# Side-chain preferences of a nanobody modelled against a UPF0201 protein

A glutamate in a proline-containing loop is the most distinctive residue of the site examined here on UPF0201 protein AYK18_00025, from unclassified Theionarchaea. Around this loop, the site takes in several strands and part of a helix.

Target sequence: MKVKIKISVVVHHTESKRNIEKALKNLFPSIEFTLSGGYFIGTSTDIHSLDHFKELLKIQRIRDTAHTLLERSLSGNNLVFSLNKQAAFMGKVNFSEECPLGPVTVSIKGEDLNSLISHLSPRTAEQ

Starting nanobody (VHH) sequence: QVQLVETGGGLVQPGGSLRLSCTASGFTFNTYYMYWVRQAPGKGLEWLSGILIRRGRTSYARSVKGRFTISRDNAKNTLYLQMNSLQPDDTAVYFCVKIVVDSEDGDIFYYWGQGTQVTVSS

Computed backbone of the complex, before any changes:
């Protein structure tokens, strides 16, 4: 599956750059993040860079909720969703944009993103 | 070069109202999320309210919920913040922020304005 993954978060001057990078690495440990212009950017073309994120959805028992949210976030060949920055620092996935100081934004471009959504967040009711 | 321009600030008495506007000087495609932040003198940035553009979902910081309303006019590509029941603690420079996700390569961009001053004083 061909994908282009981009992940970004604003780092406000009142925030620790090291803590925000830690939040990103907690969710996406295999992605390299660089700080540019007051925000972190990470890119990947490897679907396996999402493996830990997928595992967190299972551990937290939020796969059905995630599936529904990700389906609603899909538009054509682009899947865009937000993650709570503070939850990420605690090592948890939370899809709320109501996080102070801006969300972690995830953009995934590909041709078969419905399959990606089912891969990341299998519905438990389907079995 | 795209710039955001915030307008509508000024001096207002306690209990008063202002409506802030945020308009892009150029055109941007694929706006994903817009939000308002403020910076009071000697303080850090405080997020106030945001809107997910495609879904129209709005959210508010607890400090402004019930007093502030975020809205957008899609035809004018303008973001608004209606601020009611203003108090001296609302004195700050107010900024809008736009997050754009490029439909061609999925790149994520941030745009900021220079801010508009709001002063609440008798």

All structures and effects on binding are computed predictions, plausible but unmeasured. Numbering is sequential along each chain and follows no antibody scheme, and residues belong to the nanobody unless marked as the target's. Each variant is made from the running best and compared with it.

## CDR2 at the glutamate loop

Leu52Asn replaces a leucine that rests against target Glu97. Relative to the starting design, the predicted outcome is a gain in binding. Asn52 hydrogen bonds to the glutamate, and an amide probably suits this carboxylate better than a hydrocarbon does. Nearby, Arg54 gains a hydrogen bond to the backbone of target Asn78. The substitution is carried forward.

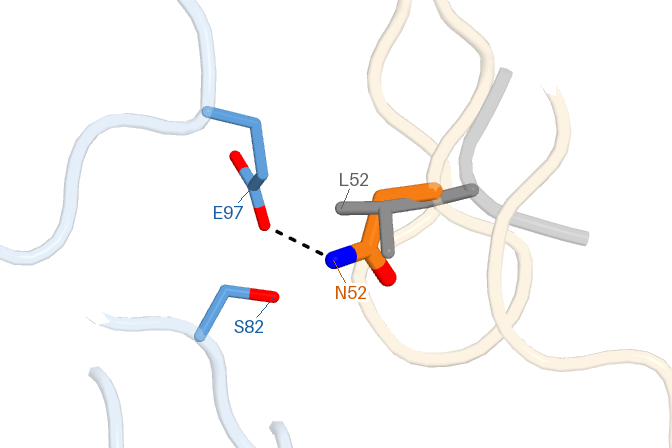
Leu52Asn is shown with the old side chain in gray, the new one in orange, and target Ser82 and Glu97 in blue. Only one of the repeated predictions is pictured each time, with dashes for its possible hydrogen bonds; some don't hold up in repeat predictions, and the text doesn't count them.

## CDR3 and CDR1 on the strands and adjoining loop

Gly106Val adds a branched side chain where the CDR3 backbone hydrogen bonds to target Ser107. Once it is in the sequence, affinity is expected to be much lower. The valine touches target Lys4, Ser107, Ile108 and Lys109, but the backbone bond is gone, suggesting that the added bulk displaces the loop.

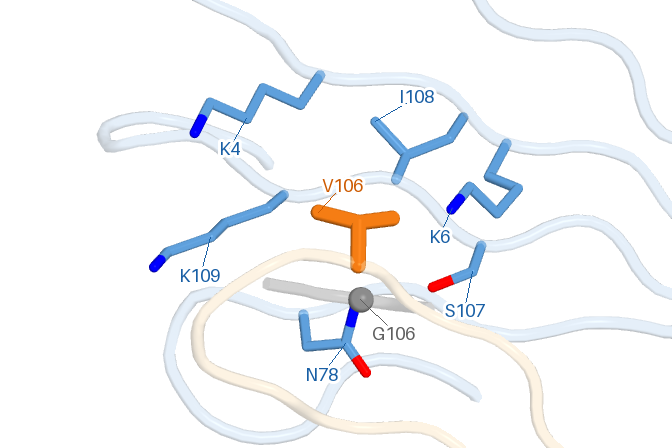
Gly106Val is shown with target Lys4, Lys6, Asn78, Ser107, Ile108 and Lys109.

Tyr33Gln removes a CDR1 ring that lies against target Glu97 and Pro103. This variant's modelled binding is far weaker than that of the running best. No reliable pose emerges, so the importance of the ring's packing can only be inferred.

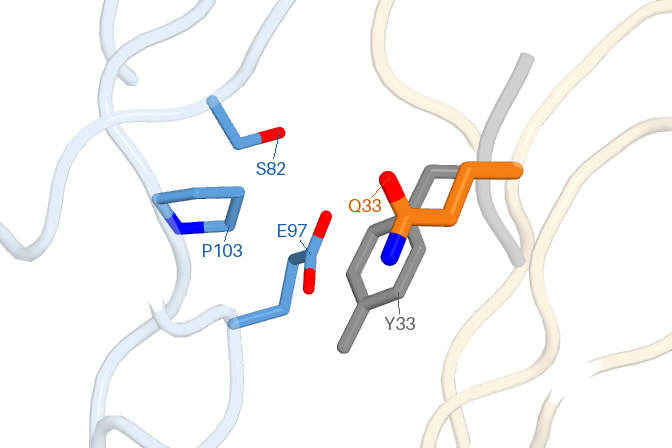
Tyr33Gln is overlaid on the earlier design's pose, with target Ser82, Glu97 and Pro103.

Tyr33His puts a smaller ring in place of the same tyrosine. The computed outcome is a large loss. Histidine keeps the contact with target Glu97 but not with target Pro103. Together, the variants at this position suggest that a large aromatic surface is needed to span both residues.

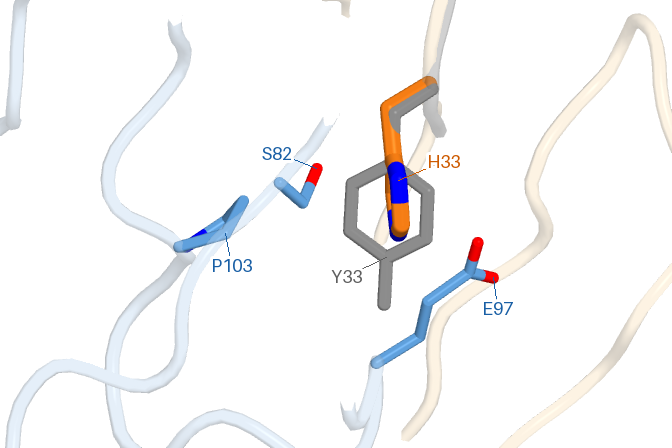
Tyr33His is shown with target Ser82, Glu97 and Pro103.

Ile99Leu moves the branch point of a CDR3 side chain that sits against target Pro103. With this substitution, predicted affinity is much lower. Leucine leaves the proline and only grazes target Thr105. Because the two isomers are similarly hydrophobic, shape is the likely cause.

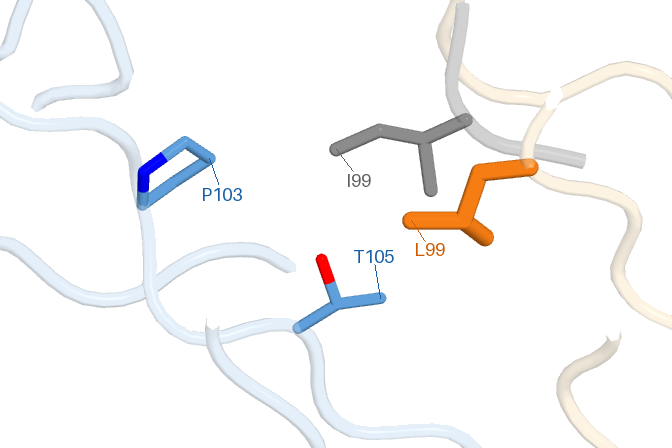
Ile99Leu is shown with target Pro103 and Thr105.

## Position 52 opposite target Glu97

Asn52Arg introduces a positive charge where asparagine hydrogen bonds to target Glu97. The variant is predicted to bind more weakly than the running best. Arginine forms a salt bridge with the glutamate, but Arg54 loses its hydrogen bonds to the backbone of target Ser73 and Asn78. The long side chain may disturb CDR2 by more than the charge pair repays.

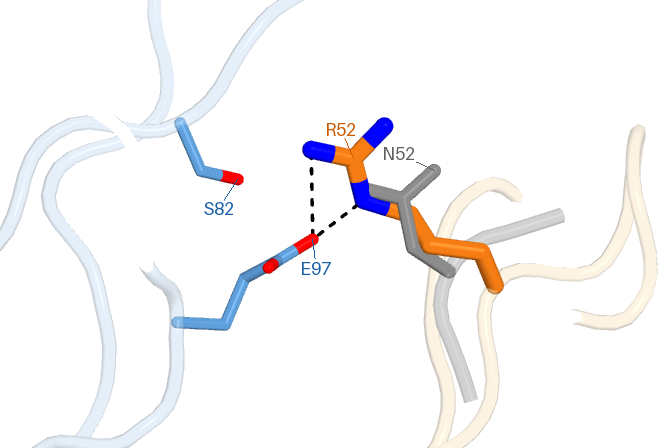
Asn52Arg is shown with target Ser82 and Glu97.

Asn52Asp turns the same amide into a carboxylate. Against the running best, the modelled result is a large loss. The hydrogen bond gives way to a close, presumably repulsive, approach of two negative charges. Among the residues tried here, a compact, neutral hydrogen bond donor appears to suit target Glu97 best.

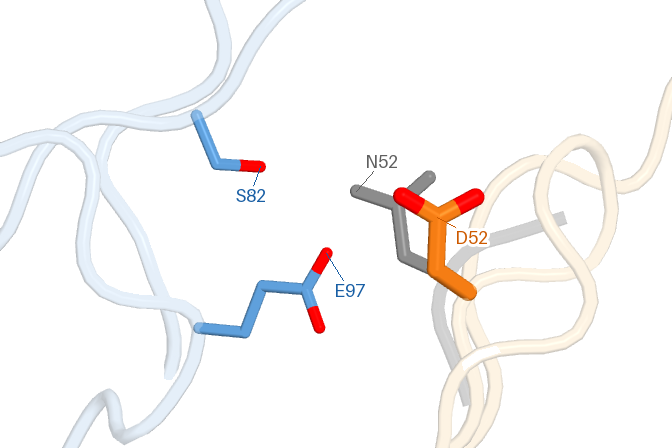
Asn52Asp is shown with target Ser82 and Glu97.

## The tyrosines of CDR1 and CDR3

Tyr32His alters a residue that covers target Val80, Phe81 and Thr105 and hydrogen bonds to both the side chain and backbone of target Ser82. With histidine in place, affinity is expected to be lower. Contact with target Thr105 and the backbone bond disappear while the ring's other contacts persist, consistent with its shorter reach.

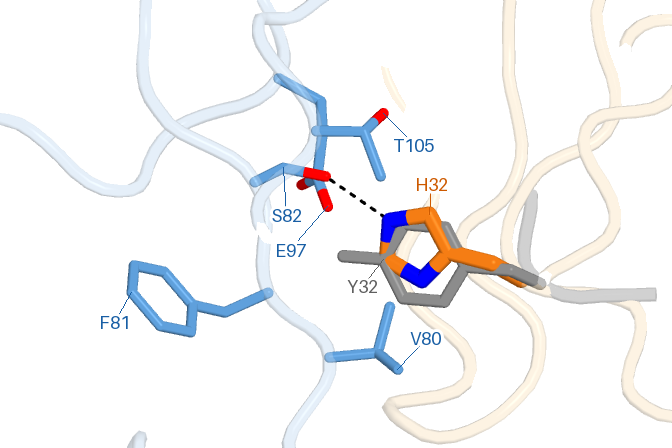
Tyr32His is shown with target Val80, Phe81, Ser82, Glu97 and Thr105.

Tyr110Leu replaces a CDR3 ring that lies across target Ser8, Val9, Val10 and Tyr39 and hydrogen bonds to that serine's backbone. Computed binding is far weaker than that of the running best. Leucine touches only target Val10 and Tyr39, so the position probably needs a broad ring, a hydrogen bonding group, or both.

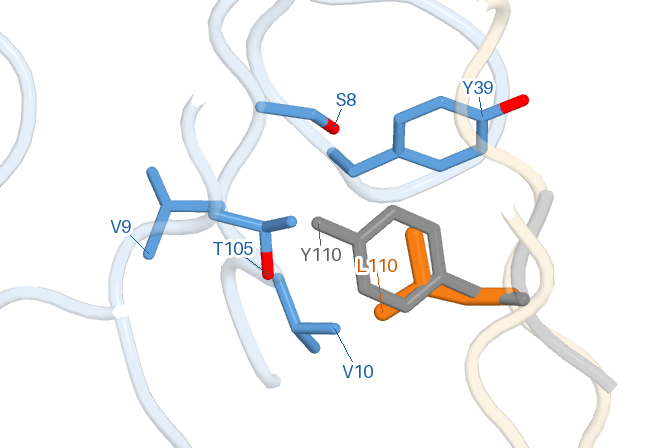
Tyr110Leu is shown with target Ser8, Val9, Val10, Tyr39 and Thr105.

Tyr35His changes a residue that only brushes target Gly102. The predicted outcome is a large loss. The variant cannot be placed on the target with confidence, and so light an original contact does not explain the effect.

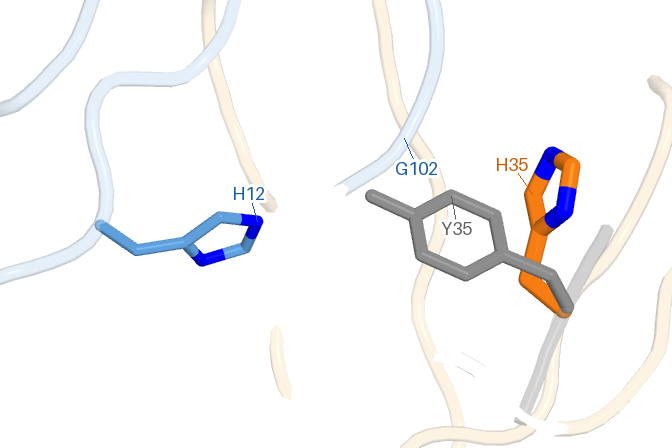
Tyr35His is overlaid on the earlier design's pose, with target His12 and Gly102.

## The CDR loops across the helix, strands and glutamate loop

Arg57Thr shortens a CDR2 residue that has no consistent contact with the target. Once threonine is present, modelled affinity is lower. It makes only marginal contact with target Glu97, while Arg54 and Arg55 lose some of their contacts. An indirect effect on CDR2, or reduced attraction to the acidic target loop, may be responsible.

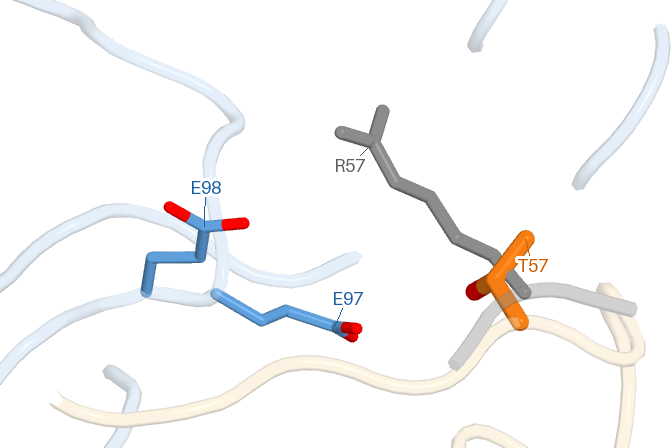
Arg57Thr is shown with target Glu97 and Glu98.

Gly106Ser adds a small polar side chain to the residue whose backbone bonds to target Ser107. This variant's predicted binding is weaker than that of the running best. Serine keeps the bond and adds packing and a further hydrogen bond to the same partner, so the local contacts do not explain the loss. Taken with the valine result, it may reflect a backbone conformation that glycine adopts more easily.

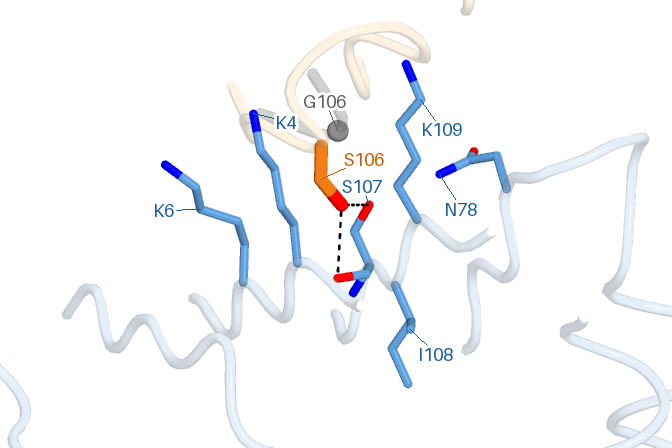
Gly106Ser is shown with target Lys4, Lys6, Asn78, Ser107, Ile108 and Lys109.

Arg55Lys conserves the charge of a residue that leans on target Leu69 in the helix and forms a salt bridge with target Glu97. The computed outcome is a loss. Lysine retains the salt bridge but gives up the helix contact, which suggests that charge alone is not enough here.

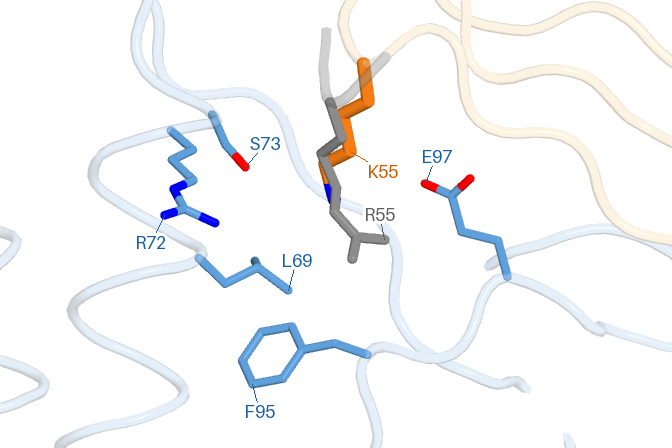
Arg55Lys is shown with target Leu69, Arg72, Ser73, Phe95 and Glu97.

Tyr32Lys puts a flexible cation in place of the ring that covers target Val80, Phe81 and Thr105 and bonds to target Ser82. With lysine in the sequence, affinity is predicted to be much lower. The pose is too uncertain for contacts to be assigned. The milder loss with histidine suggests that a ring preserves part of the tyrosine's role.

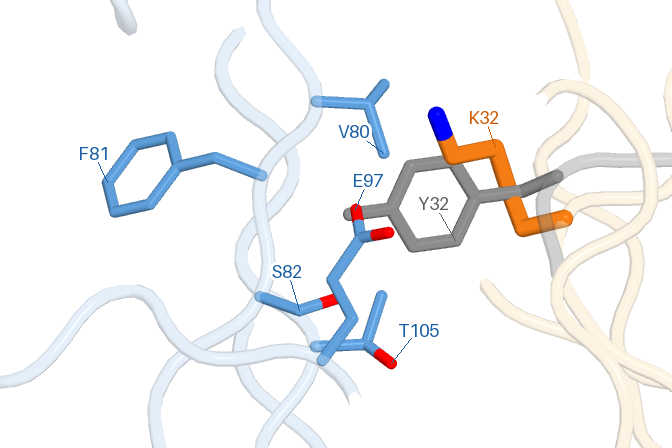
Tyr32Lys is shown with target Val80, Phe81, Ser82, Glu97 and Thr105.

Arg55Leu removes the charge from the residue that touches target Leu69 and pairs with target Glu97. The variant's modelled binding is stronger than that of the running best. Leucine packs against target Leu69 and Arg72, and its backbone hydrogen bonds to the latter, while Arg57 takes over the salt bridge to target Glu97. A nonpolar side chain probably fits this arginine-bearing helix better than either cation does. The substitution is carried forward alongside Leu52Asn.

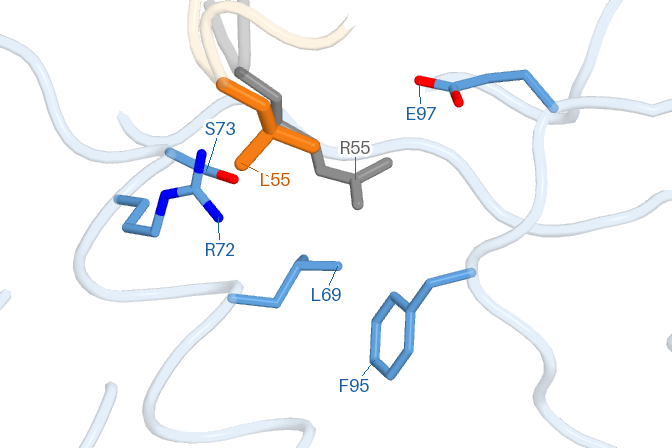
Arg55Leu is shown with target Leu69, Arg72, Ser73, Phe95 and Glu97.

## CDR1 and the tip of CDR3

Asn30Ser changes a CDR1 residue with no persistent partner on the target. Compared with the new running best, predicted binding is about the same. Serine likewise makes no lasting contact, which probably explains the tolerance, and the substitution is not kept.

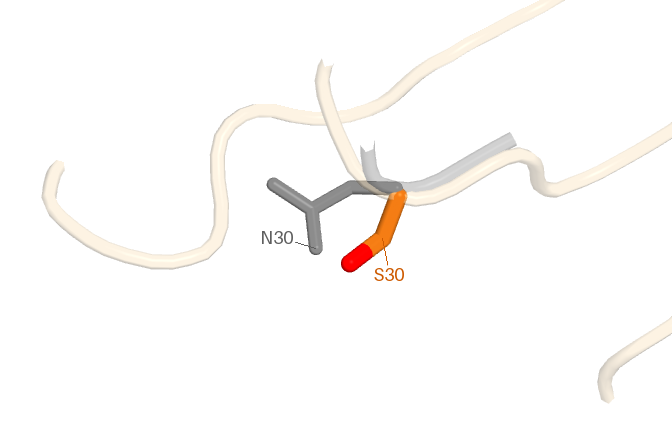
Asn30Ser is shown, with no target residue near enough to draw.

Glu104Asp shortens an acidic CDR3 residue that grazes target Lys109. With aspartate in place, affinity is expected to be essentially unchanged. The charge and the faint contact both remain, so length seems to matter little, and Glu104 stays.

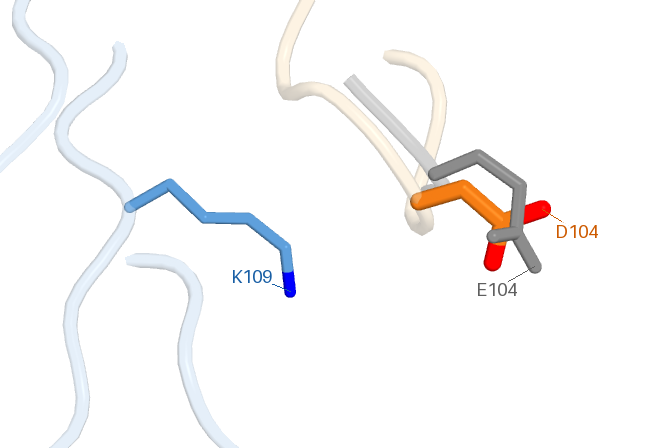
Glu104Asp is shown with target Lys109.

Met34Glu introduces a charge at a CDR1 position that does not steadily engage the target. Computed binding is on par with that of the running best. Glutamate also stays out of the interface and is not carried forward. This position usually points into an antibody domain's core, so the result is no assurance that folding would tolerate the charge.

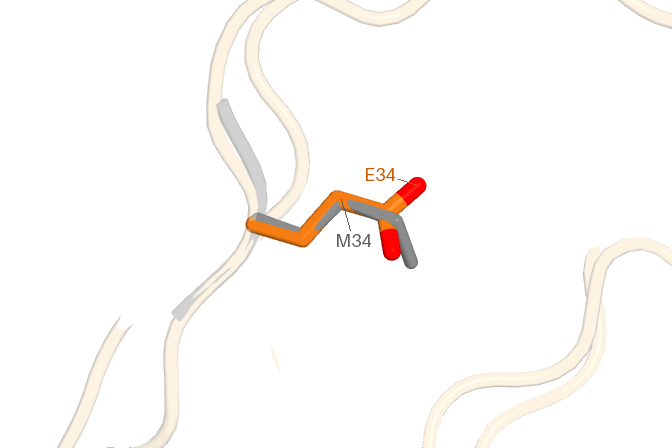
Met34Glu is shown, with no target residue near enough to draw.

## The complete interface

The best design overall combines Leu52Asn and Arg55Leu. It is predicted to bind far better than the starting design, and its interface is modelled with confidence.

Final sequence: QVQLVETGGGLVQPGGSLRLSCTASGFTFNTYYMYWVRQAPGKGLEWLSGINIRLGRTSYARSVKGRFTISRDNAKNTLYLQMNSLQPDDTAVYFCVKIVVDSEDGDIFYYWGQGTQVTVSS

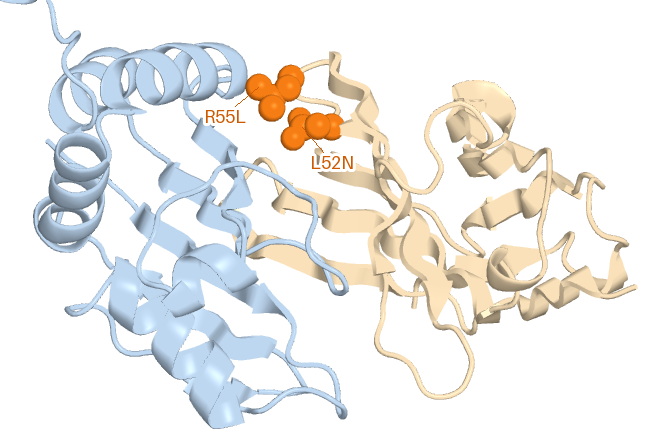
The final complex is shown with the target in pale blue, the nanobody in pale orange, and the side chains introduced by Leu52Asn and Arg55Leu as orange spheres.

In CDR2, the predictions favor a compact, neutral hydrogen bond donor at position 52, facing target Glu97, and a nonpolar side chain at position 55, against target Leu69 and Arg72. Arg57 then supplies the countercharge to the glutamate. Elsewhere they favor tyrosine at positions 32 and 110, where ring packing and hydrogen bonds to the strands occur together, and at positions 33 and 35, beside the glutamate loop. Isoleucine is preferred at position 99, against target Pro103, and glycine at position 106, where the backbone meets target Ser107.

The predictions disfavor smaller or nonaromatic replacements for these tyrosines, leucine at position 99, an added side chain at position 106, lysine at position 55 and threonine at position 57. They also disfavor charge at position 52, especially negative charge. Positions 30, 34 and 104 appear indifferent to the substitutions tried. Overall, the modelled target rewards side chains that fit its shape while preserving backbone hydrogen bonds, and an added salt bridge or contact does not by itself improve predicted binding.